# Designing a minibinder for the molybdopterin synthase catalytic subunit

Target sequence: MTLIVPFVEGSRVAEVGVCRKGEVDFPGLLEKFRRELRGEAGAIGCFVGIVRKTSKEGETVECLCYECSEETKEKLQEIASGIEKSPNISGVAIYHVVDELKPGEDVVYVLVAGKNRAEVFEVLPKIMNRVKTEVPIWKKEVTKTKEYWIHEIDDLSGKRDELPTS

Starting binder: QSERYREEDKKEFKKLKPVLHKMYKKLKKEQALVGDEEASQKLSKKANRKVYKELDEMQDRVRAKVAAEAQ

Predicted complex (target, then binder):
């Protein structure tokens, strides 16, 4: 796995990226993220989105295929920077894979560092909901019988336990 | 046949990219006029809804083209 994070050590812990599959070294990303916190955090939360083997309709997924726009990274940065300003949040990292992904492959990596676990658990699902609904990243699901763009943007704040499938 | 759809989708998405760019430039201008983060987030969601409509229309064009070629 190739490390693709252009991490600049210093005062900024609101980092984002758009990458191809296989480009993120997640253990390396986490280690670098921990160093940037300089002991200010009491908890780090991680979310790793993974392609599920089965569609909602029960068919085998052949590909979860992502596309993005030139503005995708800027929008991810706006989200990360805004959340990092929240009380007791000391770091945010968001890296989204844009590629043709097979079951079991990683879609998105999110890291949140906070003073306590309560702040981390509050923020982590909010980040994913904002990425799903606000960021110009679109996914197409391909099965043996169908291929279509997933329209889940309107299924938003009405379902507390529903997380973006990725 | 699914490979045919995927190849055509990729070609059509490449043609759509300038349209998406224009839509996001307009969004940025609209967001600069609102000072409220919640309102700005709603504008982003609205833009993404419009893109999904464009993607659905694109998918319809691809399906029609592939179907016409099969005749």
């Amino acid at each position: 796995m190739t490390l693709i994070v252009p991490f600049v050590e210093g005062s900024r812990v609101a980092e984002v990226g758009v990458c191809r599959k296989g480009e993120v070294d997640f253990p390396g990303l986490l280690e670098k993220f921990r160093r940037e916190l300089r002991g200010e955090a009491g908890a780090i939360g991680c979310f790793v989105g993974i392609v599920r083997k089965t569609s909602k309709e029960g068919e085998t997924v052949e590909c979860l295929c992502y596309e993005c726009s030139e503005e995708t990274k800027e929008k991810l940065q706006e989200i990360a920077s805004g959340i990092e300003k929240s009380p007791n949040i000391s770091g945010v990292a968001i890296y989204h894979v844009v590629d043709e992904l097979k079951p079991g492959e990683d879609v998105v990596y999110v890291l949140v560092a906070g003073k306590n676990r309560a702040e981390v658990f509050e923020v982590l699902p909010k980040i994913m909901n904002r990425v799903k609904t606000e960021v110009p990243i679109w996914k197409k699901e391909v099965t043996k019988t169908k291929e279509y763009w997933i329209h889940e943007i309107d299924d938003l704040s009405g379902k507390r336990d529903e997380l973006p499938t990725s | 046949q699914s490979e045919r759809y995927r190849e055509e989708d990729k070609k059509e998405f490449k043609k759509l990219k300038p349209v998406l760019h224009k839509m996001y430039k307009k969004l940025k201008k609209e967001q600069a006029l609102v000072g409220d983060e919640e309102a700005s987030q709603k504008l982003s969601k609205k833009a993404n809804r419009k893109v999904y409509k464009e993607l659905d229309e694109m998918q319809d064009r691809v399906r029609a083209k592939v179907a016409a070629e099969a005749q």

All structures and effects described here come from computation, and none has been measured by experiment.

## Trial 1: S44A

Problem: The starting binder is the first template, meaning the best design so far. Its S44, in helix 2, hydrogen-bonds to target K75 and rests against target E134. What does replacement with alanine do?

Solution: S44A is predicted to weaken binding, so the template stays. A44 makes no lasting contact with the target, probably because it lacks the hydroxyl that reaches these charged neighbours.

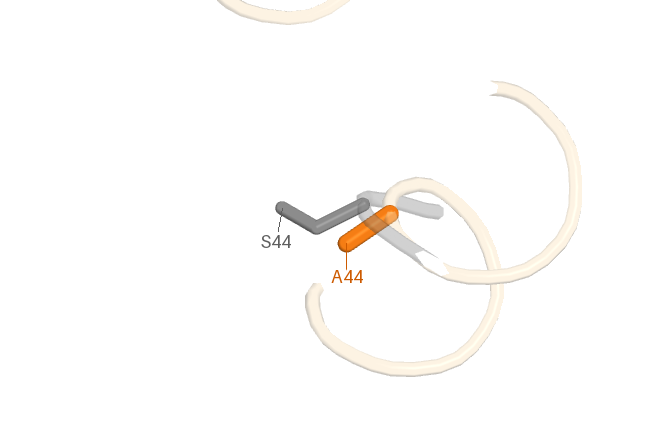
S44A with the old binder overlaid on the new pose, the old side chain gray and the new one orange; target residues, blue in the close-ups, are too distant to appear here. Here and below, any dashes link polar atoms that lie close in one sampled model; only those that persist from model to model count as bonds in the text.

## Trial 2: S2N, K17F, N48Y

Problem: In binder helix 1, S2 grazes target E147 and K17 grazes target C68. N48, in helix 2, hydrogen-bonds to the target backbone at T133 and V135. How does the binder fare with all three replaced?

Solution: Predicted affinity decreases sharply, and the template is kept. The variant cannot be placed reliably on the target. A bulky tyrosine may not fit where a small amide meets the backbone, though the other replacements could contribute.

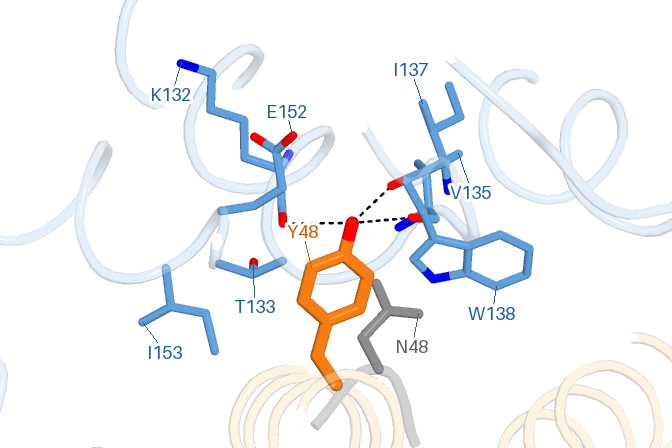
N48Y among target residues including T133, V135, I137 and W138.

## Trial 3: D9N, R49A, Q59K

Problem: Binder D9, in helix 1, forms a salt bridge with target K140 but lies near the like-charged E147. In helix 2, R49 pairs with target D154, while Q59 hydrogen-bonds to the backbone of target E147 and leans on W149. What follows when all three change charge?

Solution: The result is a large predicted loss, and the variant is dropped. N9 hydrogen-bonds to target E147, A49 only brushes H151, and K59 hardly reaches E147 and Y148. Relieving the repulsion at position 9 apparently cannot pay for the lost salt bridges and backbone bond.

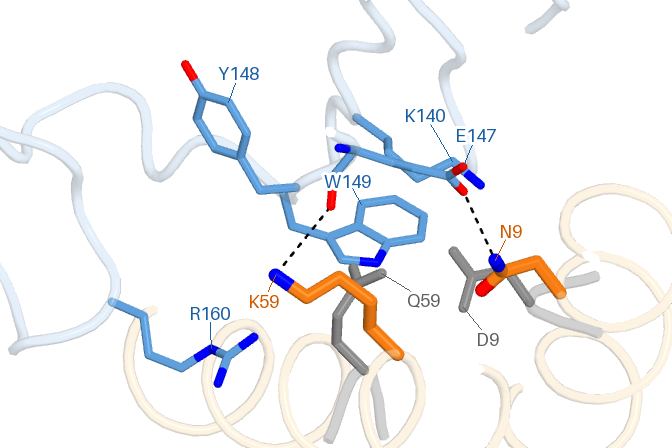
Q59K and D9N near target K140, E147, Y148 and W149.

## Trial 4: Y24K, K45R, R63F

Problem: Binder Y24, in helix 1, lies against target E71, P136 and W138. In helix 2, K45 touches target T133 and R63 hydrogen-bonds to the backbone of target E147. What do these replacements do together?

Solution: Predicted affinity is much lower, so the template stands. No dependable pose emerges. Lysine is probably a poor substitute for a ring beside proline and tryptophan, and phenylalanine cannot donate arginine's hydrogen bond, but neither effect is isolated.

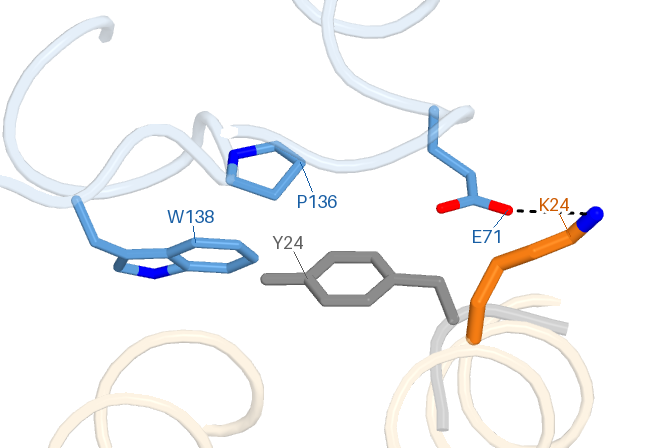
Y24K beside target E71, P136 and W138.

## Trial 5: K53L

Problem: Binder K53, in helix 2, has no stable contact with the target. Does leucine there change anything?

Solution: Predicted affinity is essentially unchanged, and K53 stays. L53 touches target L156. Elsewhere, binder Y5, R6 and D9 gain polar contacts with target E147 or W149, while H21 loses its bond to target E71 and E37 its salt bridge with target R130. These shifts may simply offset one another.

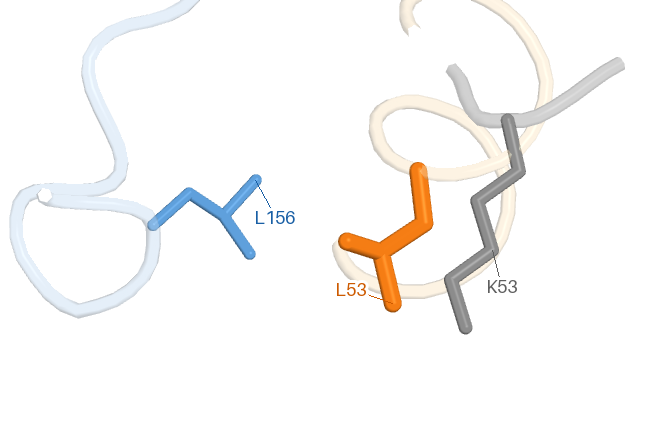
K53L next to target L156.

## Trial 6: Y5N, D56S, Q59Y

Problem: Binder Y5, in helix 1, rests on target E147. In helix 2, D56 hydrogen-bonds to target H151, and Q59 meets the E147 backbone and W149. How does this combination fare?

Solution: It is predicted to weaken binding greatly and is set aside. N5 scarcely reaches target E147, and S56 loses its hold on the target. Y59 keeps the backbone bond but lies against E147 instead of W149, which binder Y52 now touches. The shorter side chains at 5 and 56 plausibly give up useful contact, although Y59 may share the blame.

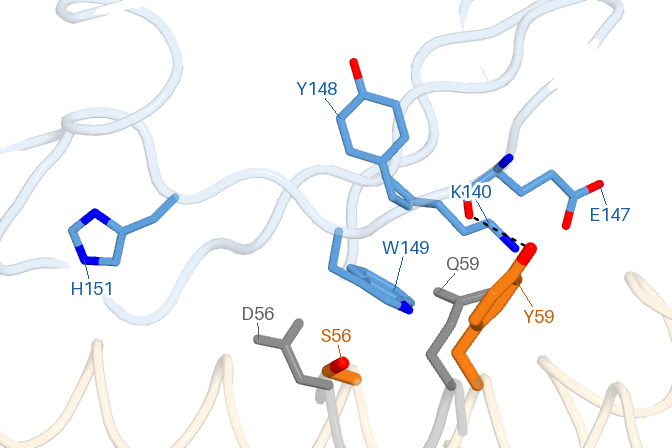
Q59Y and D56S near target E147, Y148, W149 and H151.

## Trial 7: K28R, E37Y, Q41I

Problem: Binder K28, in helix 1, forms a salt bridge with target E74. In helix 2, E37 pairs with target R130, and Q41 lies against R130 and E134. What is the effect of replacing all three?

Solution: Predicted affinity decreases, leaving the template in place. R28 pairs with target E71, E74 and E78 but approaches the positive K75. Y37 hydrogen-bonds to target R130, and I41 falls out of contact. Binder K17 gains a bond to the target C68 backbone, while H21 and S44 lose their hydrogen bonds. The added salt bridges seem insufficient to cover these losses.

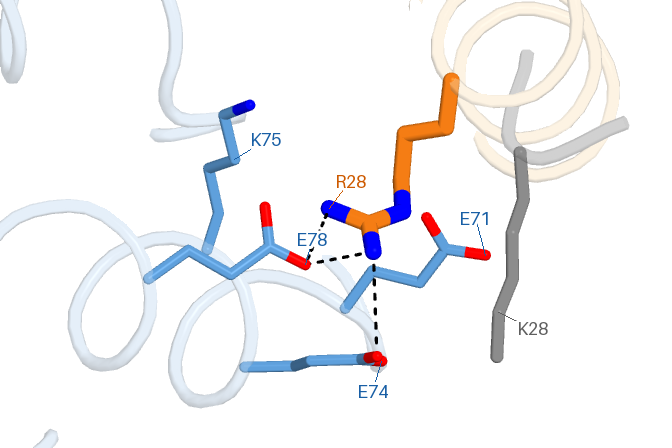
K28R among target E71, E74, K75 and E78.

## Trial 8: L20K, N48Q, Q59E

Problem: Binder L20, in helix 1, sits against target W138. N48 bonds to the target backbone at T133 and V135, and Q59 contacts E147 and W149. What happens with lysine, glutamine and glutamate in their places?

Solution: A large predicted loss rules this variant out, and its position on the target is uncertain. Lysine puts a charge against a hydrophobic ring, and the longer glutamine may misplace the amide at 48. Either could be responsible, and a role for E59 is not excluded.

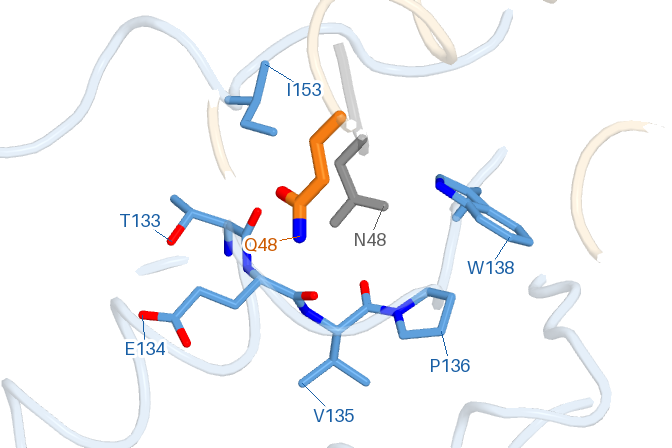
N48Q, with the variant overlaid on the earlier design's pose, near target T133, V135, P136 and W138.

## Trial 9: Q59N

Problem: Binder Q59 bonds to the target E147 backbone and touches W149. What does shortening it by one carbon do?

Solution: Predicted affinity holds about level, and the template keeps Q59. N59 lies against target Y148 and W149 and bonds to the W149 backbone, so the shorter amide seems to find an equivalent partner on the same strand. Binder R6, D9 and Q31 gain polar contacts, while K10 and H21 lose theirs with target E100 and E71, respectively.

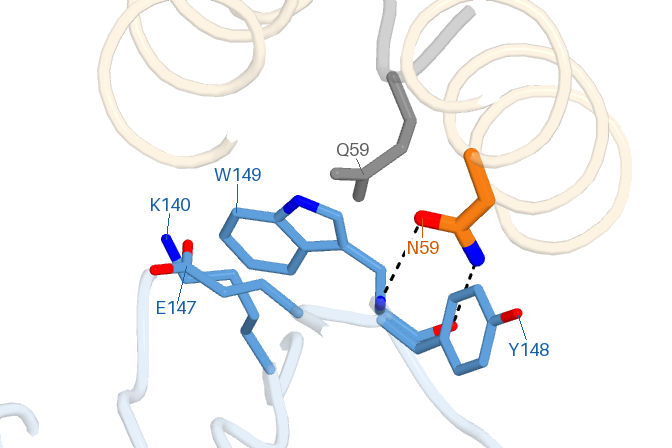
Q59N beside target E147, Y148 and W149.

## Trial 10: R6F

Problem: Binder R6, in helix 1, forms a salt bridge with target E100, a loop residue. How does phenylalanine compare?

Solution: Predicted affinity is lower, so R6 remains. F6 rests against target E147, and binder H21 loses its bond to target E70. An uncharged ring probably cannot make up for the ion pair in this acidic region.

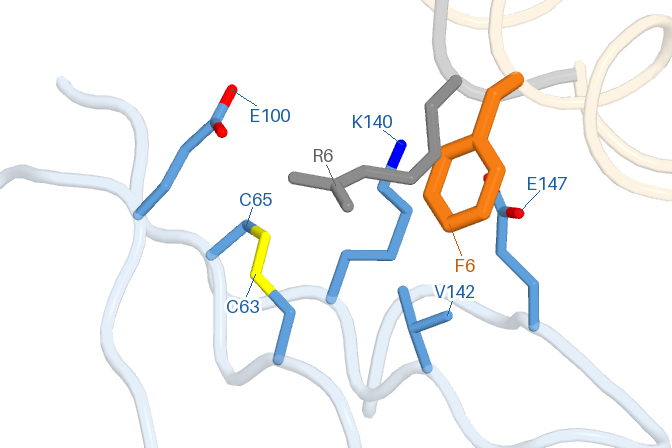
R6F near target E100, K140, V142 and E147.

## Trial 11: R6E

Problem: The same arginine, paired with target E100, now becomes glutamate. What does reversing the charge do?

Solution: This is also a predicted loss, and the template is unchanged. E6 touches target E147 and sits close to the negative charges of both E100 and E147. Since the neutral and acidic replacements both lose, the positive charge is probably what matters here.

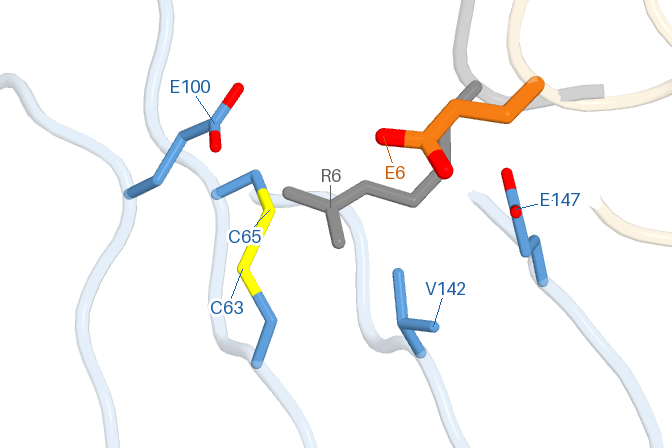
R6E near target E100, V142 and E147.

## Trial 12: H21D, Q41R, K46R

Problem: Binder H21, in helix 1, hydrogen-bonds to target E70 and E71. In helix 2, Q41 touches target R130 and E134, while K46 has no lasting partner. How do these replacements fare?

Solution: Predicted affinity increases, and this variant becomes the template, carrying all three forward. D21 hydrogen-bonds to target S69 and the E70 backbone, despite the nearby E70 charge. R41 adds a salt bridge with target E134, despite the neighbouring R130, and R46 stays out of contact.

Binder K25 now pairs with target E70 and Q31 bonds to target K75, while S44 loses its K75 bond and M58 slips away from target W149. The new polar contacts probably outweigh the repulsions, but no single replacement can be credited.

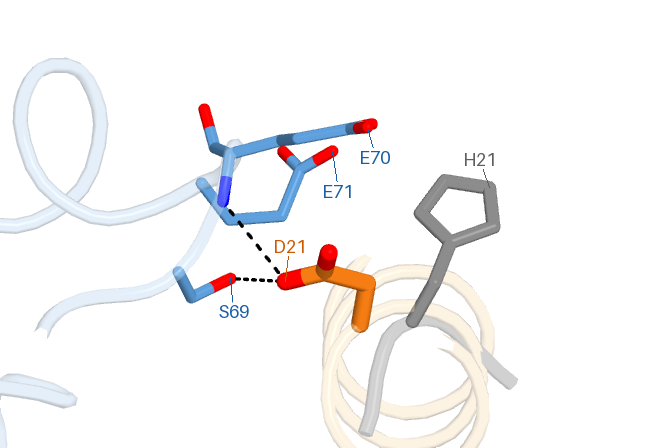
H21D beside target S69, E70 and E71.

## Trial 13: V51I, M58L, Q59E

Problem: In binder helix 2, V51 touches target W138, M58 now only skims target W149, and Q59 rests against W149. What do these similarly shaped replacements do?

Solution: There is no clear predicted gain or loss, and none is adopted. I51 and L58 behave like their predecessors, while E59 lies against target Y148 and W149 and bonds to the W149 backbone. Binder K28 and Y52 pick up contacts with target E71 and E152, but D21 and K28 loosen on E70 and E74. The tolerance of E59 here suggests that L20K or N48Q matters more in trial 8.

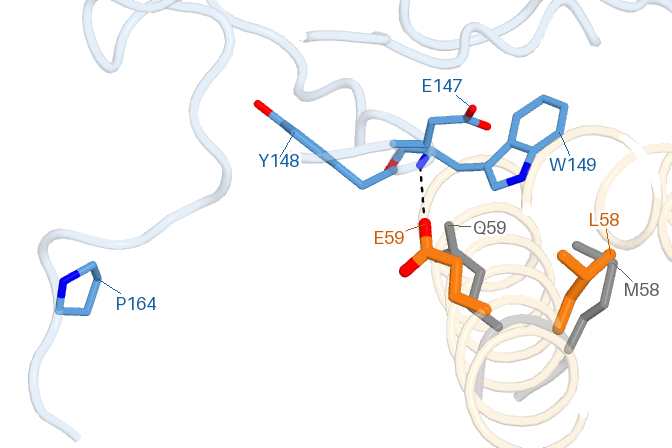
Q59E and M58L near target E147, Y148 and W149.

## Trial 14: N48R, L55V, Q59Y

Problem: Binder N48 still bonds to the target backbone at T133 and V135, and both L55 and Q59 lie against target W149. What is the result of changing all three?

Solution: Predicted affinity falls steeply, so the template is retained. No trustworthy arrangement of the complex is found. Every variant that enlarges N48 behaves this way, hinting at limited room, although each carries other replacements. Here valine may also be too short to reach W149, and Y59 appears in another large predicted loss, in trial 6.

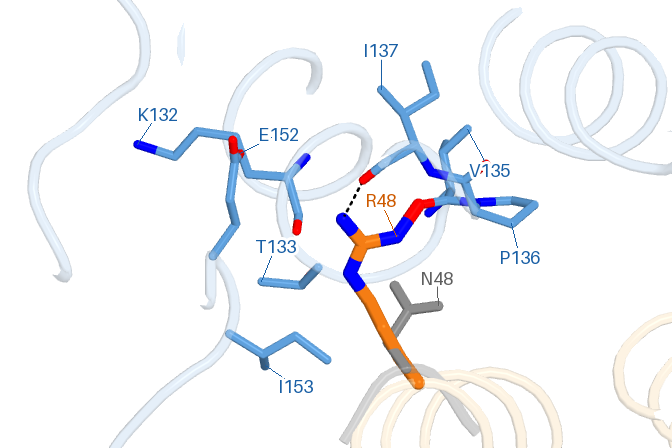
N48R among target residues including T133, V135, P136 and I137.

## Trial 15: F13G

Problem: Binder F13, in helix 1, lies against target E67, W138 and W149. What happens without its side chain?

Solution: F13G is predicted to weaken binding, and F13 is kept. G13 has no stable target contact, and binder Q59 also comes away from W149. The ring probably supplies useful hydrophobic contact with the tryptophans, and glycine may additionally loosen the helix.

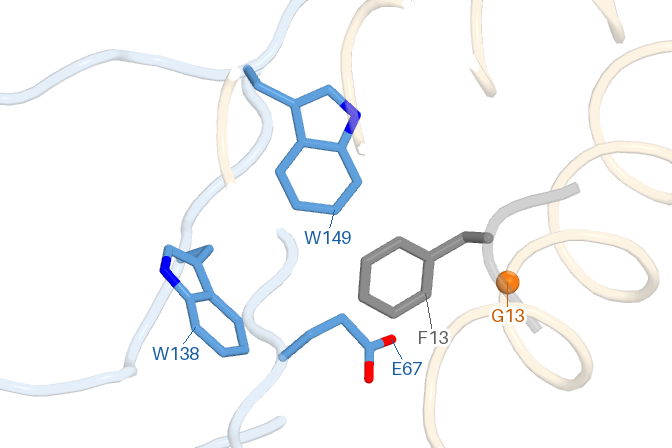
F13G facing target E67, W138 and W149.

## Trial 16: K25F

Problem: Binder K25, in helix 1, forms a salt bridge with target E70 and touches E71. How does phenylalanine fare there?

Solution: Predicted affinity stays much the same, so the template keeps K25. F25 only grazes target E71, but binder K28 gains a salt bridge with that residue, which may compensate for the lost pair.

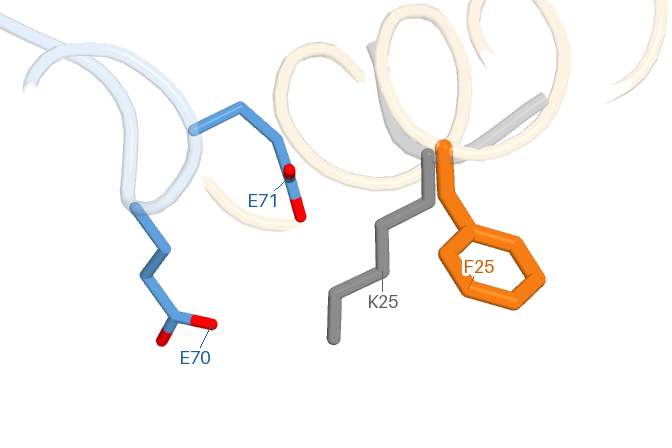
K25F near target E70 and E71.

## Trial 17: D56Y

Problem: Binder D56, in helix 2, hydrogen-bonds to target H151. What does tyrosine do in its place?

Solution: D56Y is predicted to strengthen binding and enters the template. Y56 hydrogen-bonds to the target H151 backbone and to D154. Binder N48 also settles against target T133, and M58 returns to W149. Tyrosine's reach probably helps, as may the removal of a negative charge near D154.

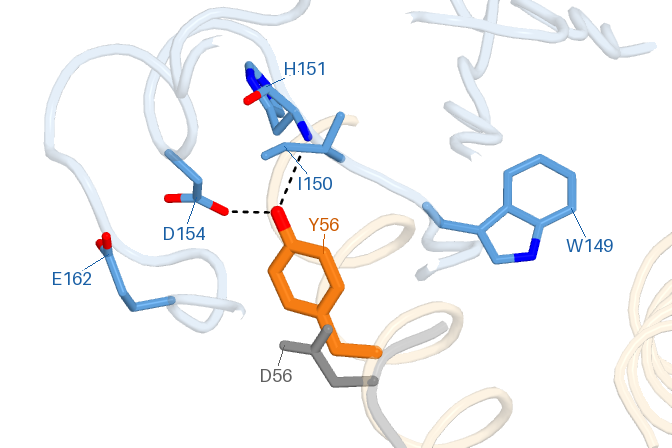
D56Y near target W149, I150, H151 and D154.

## The resulting design

The best design overall carries H21D, Q41R, K46R and D56Y. Its predicted affinity is much higher than that of the starting binder, and its interface is modelled with confidence.

Final sequence: QSERYREEDKKEFKKLKPVLDKMYKKLKKEQALVGDEEASRKLSKRANRKVYKELYEMQDRVRAKVAAEAQ

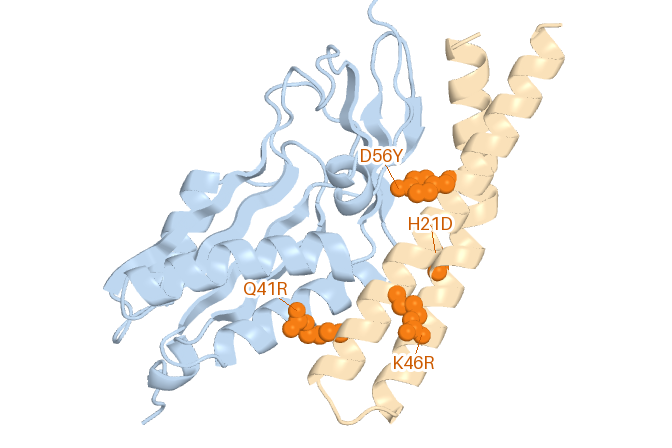
The final complex, with the target pale blue, the binder pale orange and the side chains that differ from the start as orange spheres.

## What this target wants

The predictions favor hydrophobic cover for target W138 and W149, supplied by binder F13, L20, Y24, V51, Y52, L55 and M58. Only F13 is tested alone, but the variants that put lysine at 20 or 24, or valine at 55, all show large predicted losses.

Around that core, they favor a positive residue at binder position 6, near target E100 and E147, and a tyrosine at 56 that reaches target H151 and D154. D21 at the target's S69–E70 loop and R41 against target E134 are favored as part of a joint change. The salt bridges from binder D9 to target K140 and from R49 to target D154 look worth keeping, on evidence from a combined trial.

Small polar side chains are preferred at binder positions 44 and 48, even though their partners shift: in the final model S44 touches target E134, and N48 touches T133 and bonds to H151. Positions 25 and 53 appear tolerant, and 59 accepts glutamine, asparagine or glutamate along the target's E147–W149 strand.

The predictions argue against stripping the ring from 13, removing the positive charge at 6 or placing alanine at 44. More tentatively, they also disfavor larger residues at 48, tyrosine or lysine at 59, and charges in the hydrophobic core.